Fitting a nanobody to a bacteriocin immunity protein

A helical surface that mixes oily side chains with charged and polar ones poses an awkward problem: a binder must cover the former without stranding the latter away from water. The target here, a bacteriocin immunity protein from Lactobacillales, offered such a surface. All structures and binding effects below were predicted by computation, and none was measured experimentally.

Target sequence: MMESQKAEEMMDQISQAYGDKEIQELPEVQKFLLVNAQLLEKTEACGLVATKICKEIALYAFSHQRSFPKALGELHSQLKHEAMKYDATAMAAILLPVWF

Starting nanobody: QVQLQESGGGLVQAGGSLRLSCAASGSDVSDNENTWYRQAPGKQREWVATMISDRVKFYASSVEGRFTLSRDNAKNTVYLQMNSLKPEDTAVYYCNLPDMDGKYWGQGTQVTVSS

Backbone model:
């Protein structure tokens, strides 16, 4: 059974982002990380949680172009493959904005 | 009206242990995220640990493996067990309930670790 091992690894990735000094100063980011950490613990629904987090990161990046934390980009990169496996429709929502 | 009281600080030799307590009134610790911060003289406040639930606990890398969060819901109290203390852990420790408007802070409890 690899699902609980994936959930444990994903929890570690969320924890690393949560502990980032820049993210610690961003209450809205802290909140969506904690909400999704709790959902992951209760459900072990790795695809759903990865999709939710990547969507929140993309929305945050869209509205915070000049101040986007590097740790959120790293978390998005770590989770995007699992999100892609879960829901093809979510692909559009999990891509980071490209400013041209 | 939510009130928080930290206790359990003191002077301890390096390598020693302390258990900090955060007693809450006016809100249940089981219904809230519980966070510890610390602040050494002349430094900015530093995040130490957050407990979302009995099973989901996040720790700063500087304390992971040495500090453990727990709570006793019957006593409405959160605990921070601090083992293998280092002089760098010297600070005033604060607990917090972050889901309230304006966030509630106690007066803190001093931890001093001598070499």
């Amino acid at each position: 059974m690899m699902e609980s091992q994936k959930a444990e690894e994903m929890m570690d990735q969320i924890s690393q982002a949560y502990g980032d000094k820049e993210i610690q100063e961003l209450p809205e980011v802290q909140k969506f990380l904690l909400v999704n950490a709790q959902l992951l613990e209760k459900t072990e629904a790795c695809g759903l949680v990865a999709t939710k987090i990547c969507k929140e990161i993309a929305l945050y990046a869209f509205s915070h172009q000049r101040s986007f934390p590097k740790a959120l980009g790293e978390l998005h990169s770590q989770l995007k493959h699992e999100a892609m496996k879960y829901d093809a429709t979510a692909m559009a929502a999990i891509l980071l904005p490209v400013w041209f | 009206q939510v009130q928080l009281q930290e206790s359990g600080g003191g002077l301890v030799q390096a390598g020693g242990s302390l258990r900090l307590s955060c007693a809450a009134s006016g809100s249940d610790v089981s219904d809230n995220e519980n966070t510890w911060y610390r602040q050494a003289p002349g430094k900015q406040r530093e995040w130490v640990a957050t407990m979302i639930s009995d099973r989901v606990k996040f720790y700063a890398s500087s304390v992971e493996g040495r500090f453990t969060l727990s709570r006793d819901n019957a006593k409405n109290t959160v605990y921070l067990q601090m083992n293998s203390l280092k002089p760098e852990d010297t600070a005033v420790y604060y607990c917090n309930l972050p889901d309230m408007d304006g966030k509630y802070w106690g007066q803190g409890t001093q931890v001093t670790v001598s070499s």

Residues are numbered sequentially along each chain, without an antibody numbering scheme, and every substitution was in the binder. Initially, the binder's framework Trp47 lay against target Tyr18, Gly19 and Gln24. Its CDR2 loop reached from target Met11 to Glu41, which formed a salt bridge with binder Arg55. The starting design served as the first running best.

Taken as a whole, the design with E33I in CDR1 and F58W in CDR2 was predicted to bind more tightly than the start. Binder Ile33 kept the contact with target Leu34 and added Gln38, plausibly suiting a leucine neighbor better than a carboxylate had. Binder Trp58 covered target Met11, Ile14, Ser15, Tyr18 and Ala37, as phenylalanine had, but released Leu34. Binder Ser53 gained a hydrogen bond to target Glu41, while binder Thr50 lost one to Tyr18. Both substitutions were carried forward, their separate contributions unknown.

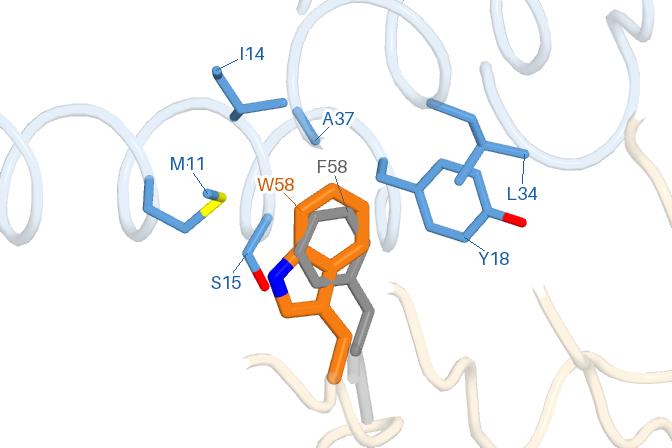
F58W near target Met11, Ile14, Ser15, Tyr18, Leu34 and Ala37, with the old side chain gray, the new one orange and target residues blue. In every panel, a dashed line is a polar contact in that particular model; the text counts only contacts that most of the models share.

Once R55D and V56I were introduced in CDR2, binding was expected to fall sharply. Binder Arg55 had by now only grazed target Glu41, but Asp55 put a like charge beside it, and binder Ser53 lost its hydrogen bond there. Binder Ile56 preserved valine's contacts, making repulsion the likelier explanation.

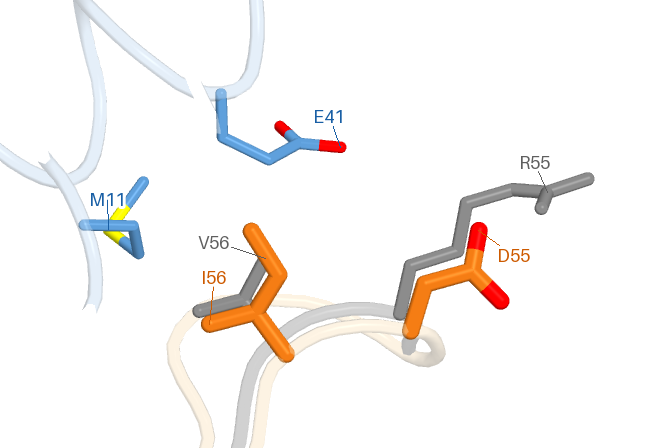
V56I and R55D with target Met11 and Glu41.

Engineered into the running best, I33V and N34V in CDR1 with P98L in CDR3 loosened predicted binding. Binder Val33 still touched target Leu34 and Gln38, binder Leu98 met Leu34 as proline had, and binder position 34 stayed off the target. Binder Tyr37 and Lys103 even gained hydrogen bonds to target Gln30, so the contacts did not explain the decline.

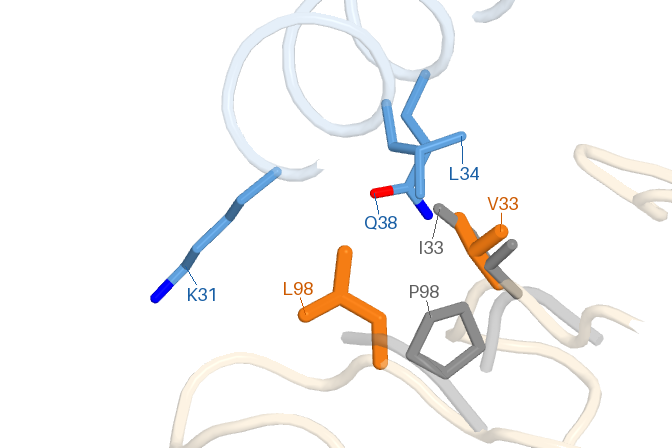
I33V and P98L with target Lys31, Leu34 and Gln38.

The modeling suggested that S53R, R55Q and V56L, all in CDR2, greatly weakened binding. No reliable arrangement of the complex emerged. The original binder residues had all bordered target Glu41, with Val56 also touching Met11, so larger side chains at 53 and 56 may have crowded this edge.

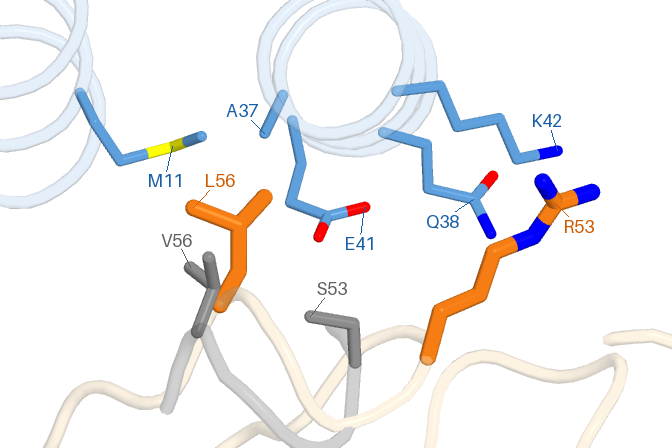
S53R and V56L laid onto the earlier design's pose, near target Met11, Ala37, Gln38, Glu41 and Lys42.

For P98L, D101Y and K103D in CDR3, the prediction was improved binding. Binder Lys103 had lacked a lasting contact, whereas Asp103 formed a salt bridge with target Lys31, a plausible source of the gain. Binder Leu98 stayed against target Leu34, and binder Tyr101 found no stable partner. Elsewhere, binder Asp31 gained a backbone hydrogen bond with target Gln38. This design became the running best.

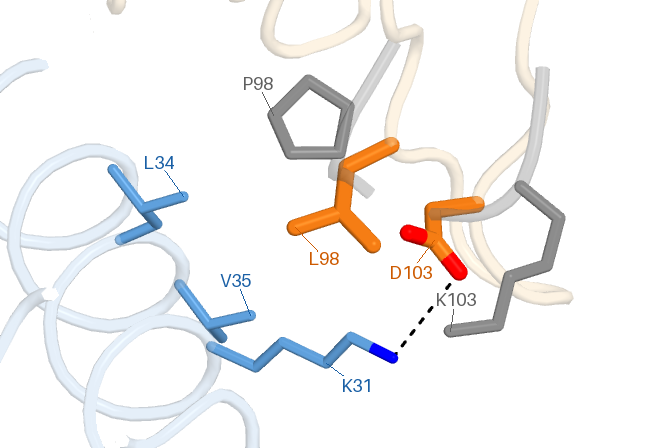
P98L and K103D with target Lys31, Leu34 and Val35.

With that design as the baseline, N34V in CDR1 and G102E in CDR3 raised predicted affinity. Neither position held a steady contact before or after. However, binder Leu98 now reached target Lys31, and binder Tyr101 settled against target Lys31 and Phe32. The effect was probably indirect, perhaps through the shape of CDR3. Both substitutions joined the running best.

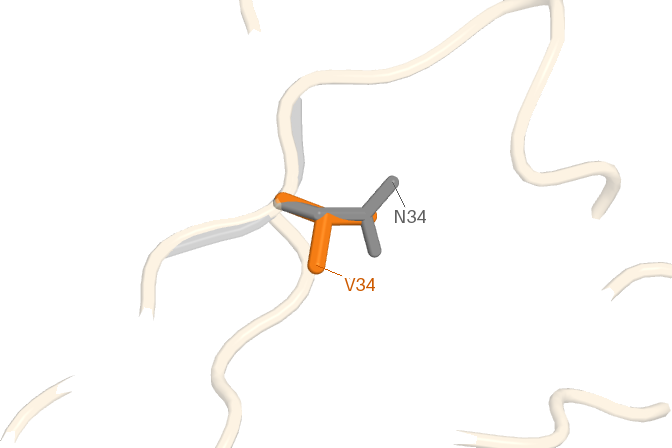
N34V, with no target residue close enough to be drawn.

The design with D31T in CDR1 and I52N in CDR2 was predicted to bind far less tightly than the running best. It yielded no trustworthy pose. Binder Asp31 had shared a backbone hydrogen bond with target Gln38, and binder Ile52 had rested on Ala37 and Gln38. Polar asparagine may have been a poor replacement for that hydrocarbon surface, although threonine could also have contributed.

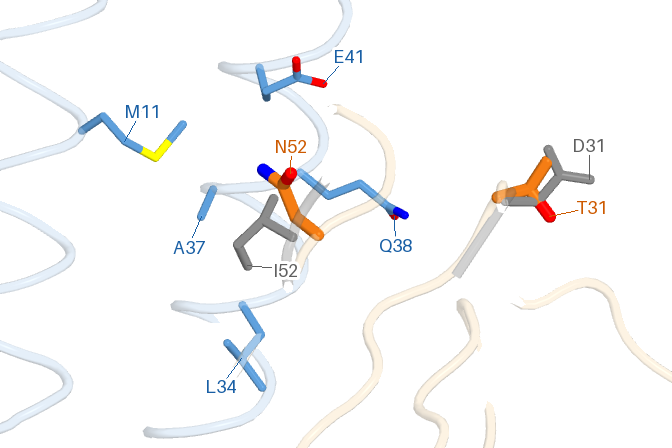
I52N and D31T laid onto the earlier design's pose, near target Met11, Leu34, Ala37, Gln38 and Glu41.

When T50P and W58F in CDR2 were combined with M100I in CDR3, binding was expected to drop steeply. Binder Pro50 pressed on target Tyr18 and Leu34, which threonine had only brushed, while binder position 100 remained marginal at target Val35. Binder Phe58 regained Leu34 but lost target Ile14 and Ala37, and binder Trp47 left Gly19. The smaller ring or proline's backbone constraint could have been responsible.

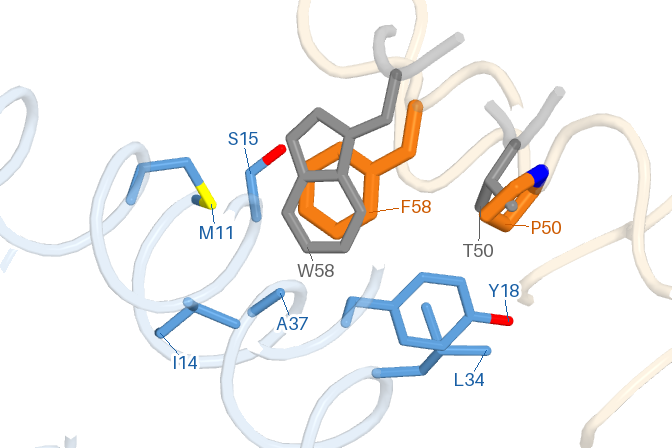
W58F and T50P with target Met11, Ile14, Ser15, Tyr18, Leu34 and Ala37.

Built into the running best, D31R and W58I markedly loosened modeled binding. Binder Arg31 retained the backbone hydrogen bond with target Gln38. Binder Ile58 reached only target Ser15 and Tyr18, abandoning Met11, Ile14 and Ala37. A short, branched side chain apparently could not span the patch that tryptophan had covered.

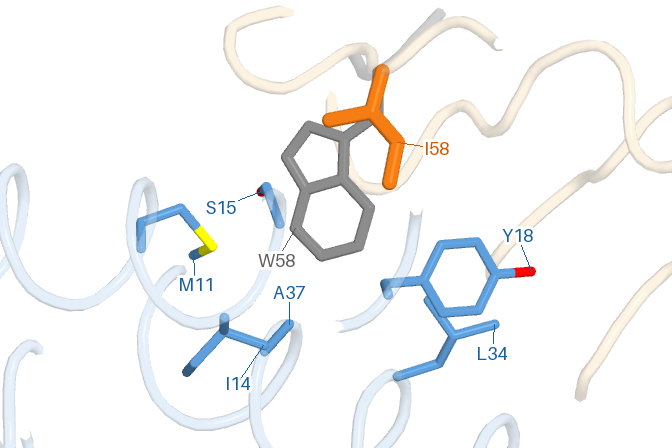
W58I with target Met11, Ile14, Ser15, Tyr18, Leu34 and Ala37.

The modeled complex suggested that D31S and D103G loosened binding. Binder Ser31 also preserved the backbone bond with target Gln38, but binder Gly103 gave up both packing and the salt bridge with target Lys31. A new backbone hydrogen bond between binder Tyr101 and that lysine seemingly did not compensate.

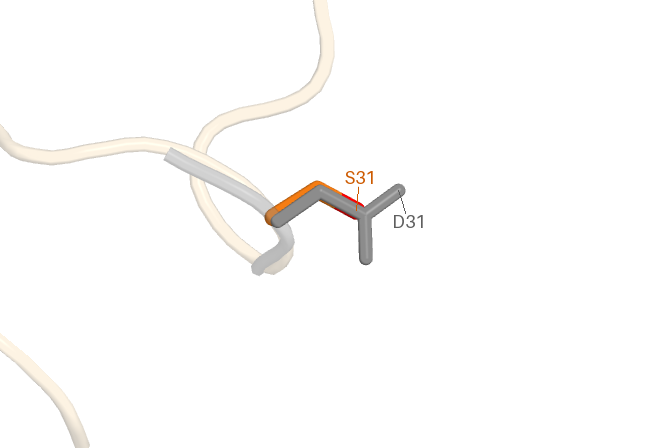
D31S, with no target residue close enough to be drawn.

The prediction for S53T, L98F and D103E was essentially unaltered binding. Binder Thr53 touched target Glu41 without serine's hydrogen bond, and binder Glu103 touched target Lys31 without the salt bridge. Binder Phe98 extended leucine's contacts to target Val35, while binder Tyr101 left target Lys31 and Phe32. Gains and losses may have canceled, and the running best stood.

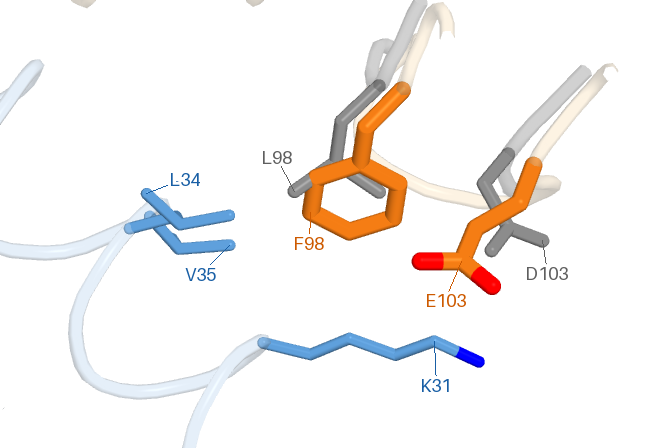
L98F and D103E with target Lys31, Leu34 and Val35.

Against the running best, I52N and L98Y greatly lowered predicted affinity. The complex could not be placed with confidence. Binder Leu98 had lain against target Lys31 and Leu34, and tyrosine may have fitted poorly there. Yet this was another design to lose its pose with asparagine at binder position 52, strengthening the suspicion that the spot beside target Ala37 favored a nonpolar group.

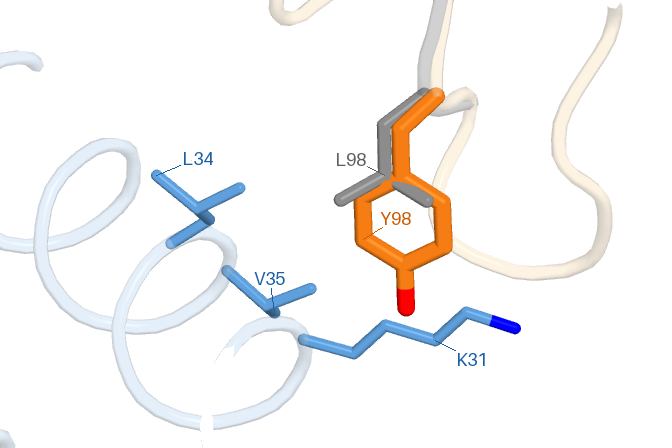
L98Y laid onto the earlier design's pose, near target Lys31, Leu34 and Val35.

The design carrying N32K and T35V in CDR1 with S53R was expected to bind much less tightly. Binder positions 32 and 35 barely met the target in either form. Binder Arg53 exchanged serine's hydrogen bond for a salt bridge with target Glu41, but binder Leu98 and Tyr101 lost target Lys31, and Tyr101 also lost Phe32. An attractive charge pair at one edge may have come at the expense of the fit elsewhere.

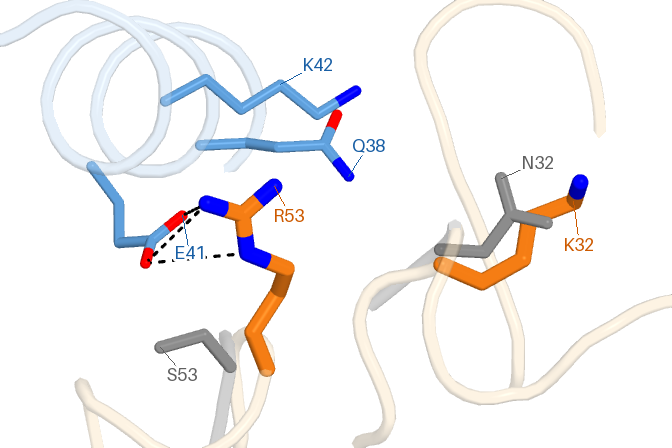
S53R and N32K with target Gln38, Glu41 and Lys42.

With D31N and W58L in place, binding was expected to decrease. Binder Asn31 maintained the backbone bond with target Gln38, whereas binder Leu58 kept only target Ser15 from tryptophan's broad footprint. Lost coverage again seemed the likely cost, although the contacts did not clearly explain why this design suffered less than the one with Ile58.

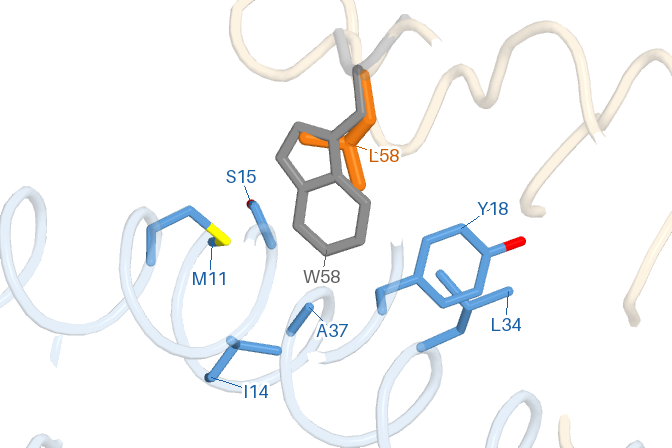
W58L with target Met11, Ile14, Ser15, Tyr18, Leu34 and Ala37.

Introduced together, N32Q and W58Y substantially loosened predicted binding. Binder Gln32, like asparagine, only skimmed target Gln38. Binder Tyr58 made a hydrogen bond to the backbone of target Met11 and packed against Ser15 and Tyr18, but missed Ile14 and Ala37. An aromatic ring with an added polar bond apparently could not replace tryptophan's wider face.

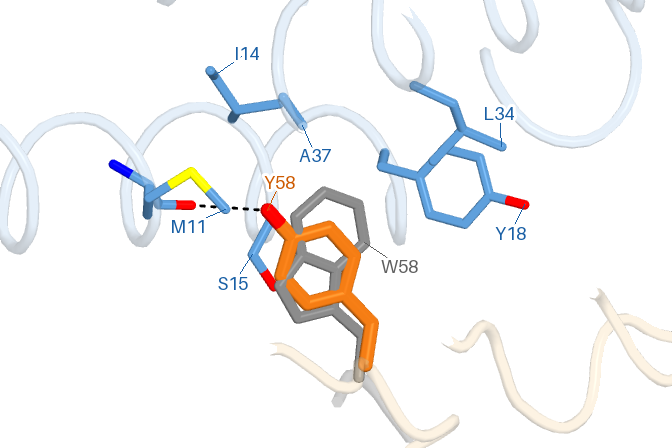
W58Y with target Met11, Ile14, Ser15, Tyr18, Leu34 and Ala37.

The model suggested that I33V and M100D left binding about the same. Binder Val33 retained target Leu34 and Gln38, and binder Asp100, like methionine, scarcely reached target Val35. Binder Ile52 traded target Gln38 for Glu41. Peripheral placement probably made the new charge tolerable, but neither substitution was kept.

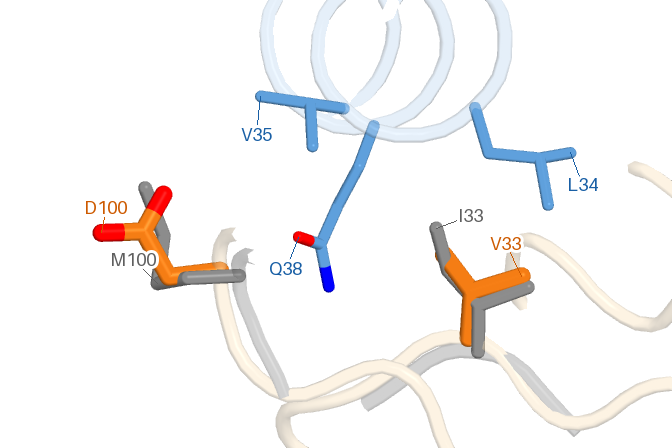
I33V and M100D with target Leu34, Val35 and Gln38.

For S53A and L98F, the model indicated roughly unchanged binding. Binder Ala53 stayed against target Glu41 with no hydroxyl to offer, suggesting that serine's hydrogen bond was dispensable in this setting. Binder Phe98 again added target Val35 while binder Tyr101 lost target Lys31 and Phe32, apparently an even trade. The running best remained.

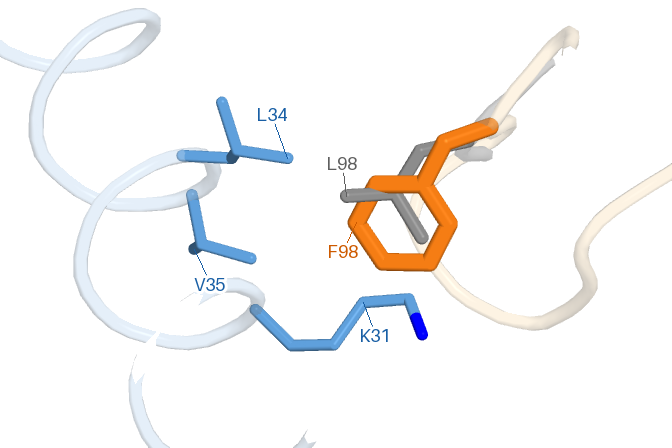
L98F with target Lys31, Leu34 and Val35.

Relative to the running best, T35K and I52L lowered predicted affinity. Binder Thr35 had barely reached target Tyr18, whereas Lys35 lay against target Leu34, bringing a charged side chain to an oily neighbor. Binder Leu52 kept isoleucine's partners, target Ala37 and Gln38, but binder Ser53 lost its packing on Glu41 and binder Tyr101 left target Phe32. Either the charge or the altered branching could have disturbed the fit.

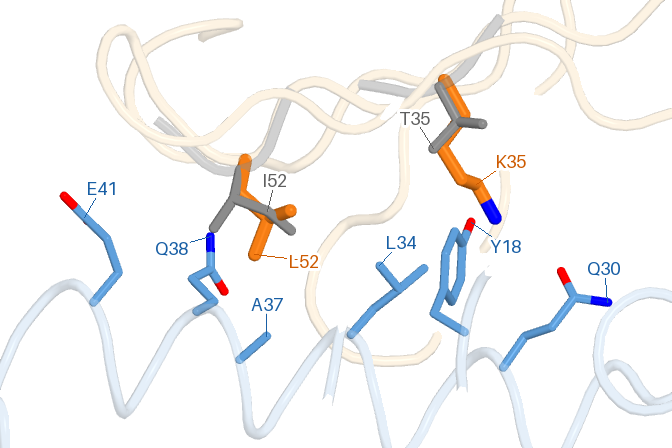
I52L and T35K with target Tyr18, Gln30, Leu34, Ala37, Gln38 and Glu41.

The overall best design therefore carried E33I, N34V, F58W, P98L, D101Y, G102E and K103D. It was predicted to bind far better than the start, with a confidently modeled interface.

Final nanobody: QVQLQESGGGLVQAGGSLRLSCAASGSDVSDNIVTWYRQAPGKQREWVATMISDRVKWYASSVEGRFTLSRDNAKNTVYLQMNSLKPEDTAVYYCNLLDMYEDYWGQGTQVTVSS

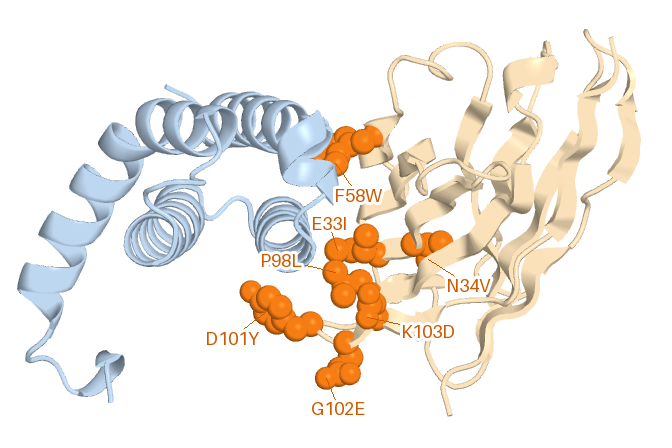
The whole final complex, with the target pale blue, the binder pale orange and side chains that differ from the start as orange spheres.

The predictions favored a broad, largely nonpolar binding face. Its center was tryptophan at binder position 58, spanning target Met11, Ile14, Ser15, Tyr18 and Ala37, flanked by binder Trp47 and Val56. They also favored isoleucine at binder position 52 against target Ala37 and Gln38, and isoleucine or valine at 33 beside target Leu34. In CDR3, leucine or phenylalanine suited position 98, Tyr101 covered target Lys31, Phe32 and Val35, and aspartate at 103 paired with that lysine. Binder Val34 and Glu102 appeared to help indirectly as a pair. A small residue sufficed at binder position 53, and position 31 met target Gln38 through a backbone bond that several side chains preserved.

Because substitutions came in groups, the warnings remain inferences. The predictions argued against anything smaller than tryptophan at binder position 58, asparagine at 52, arginine at 53, glycine at 103, and a negative charge at 55 facing the target's Glu41.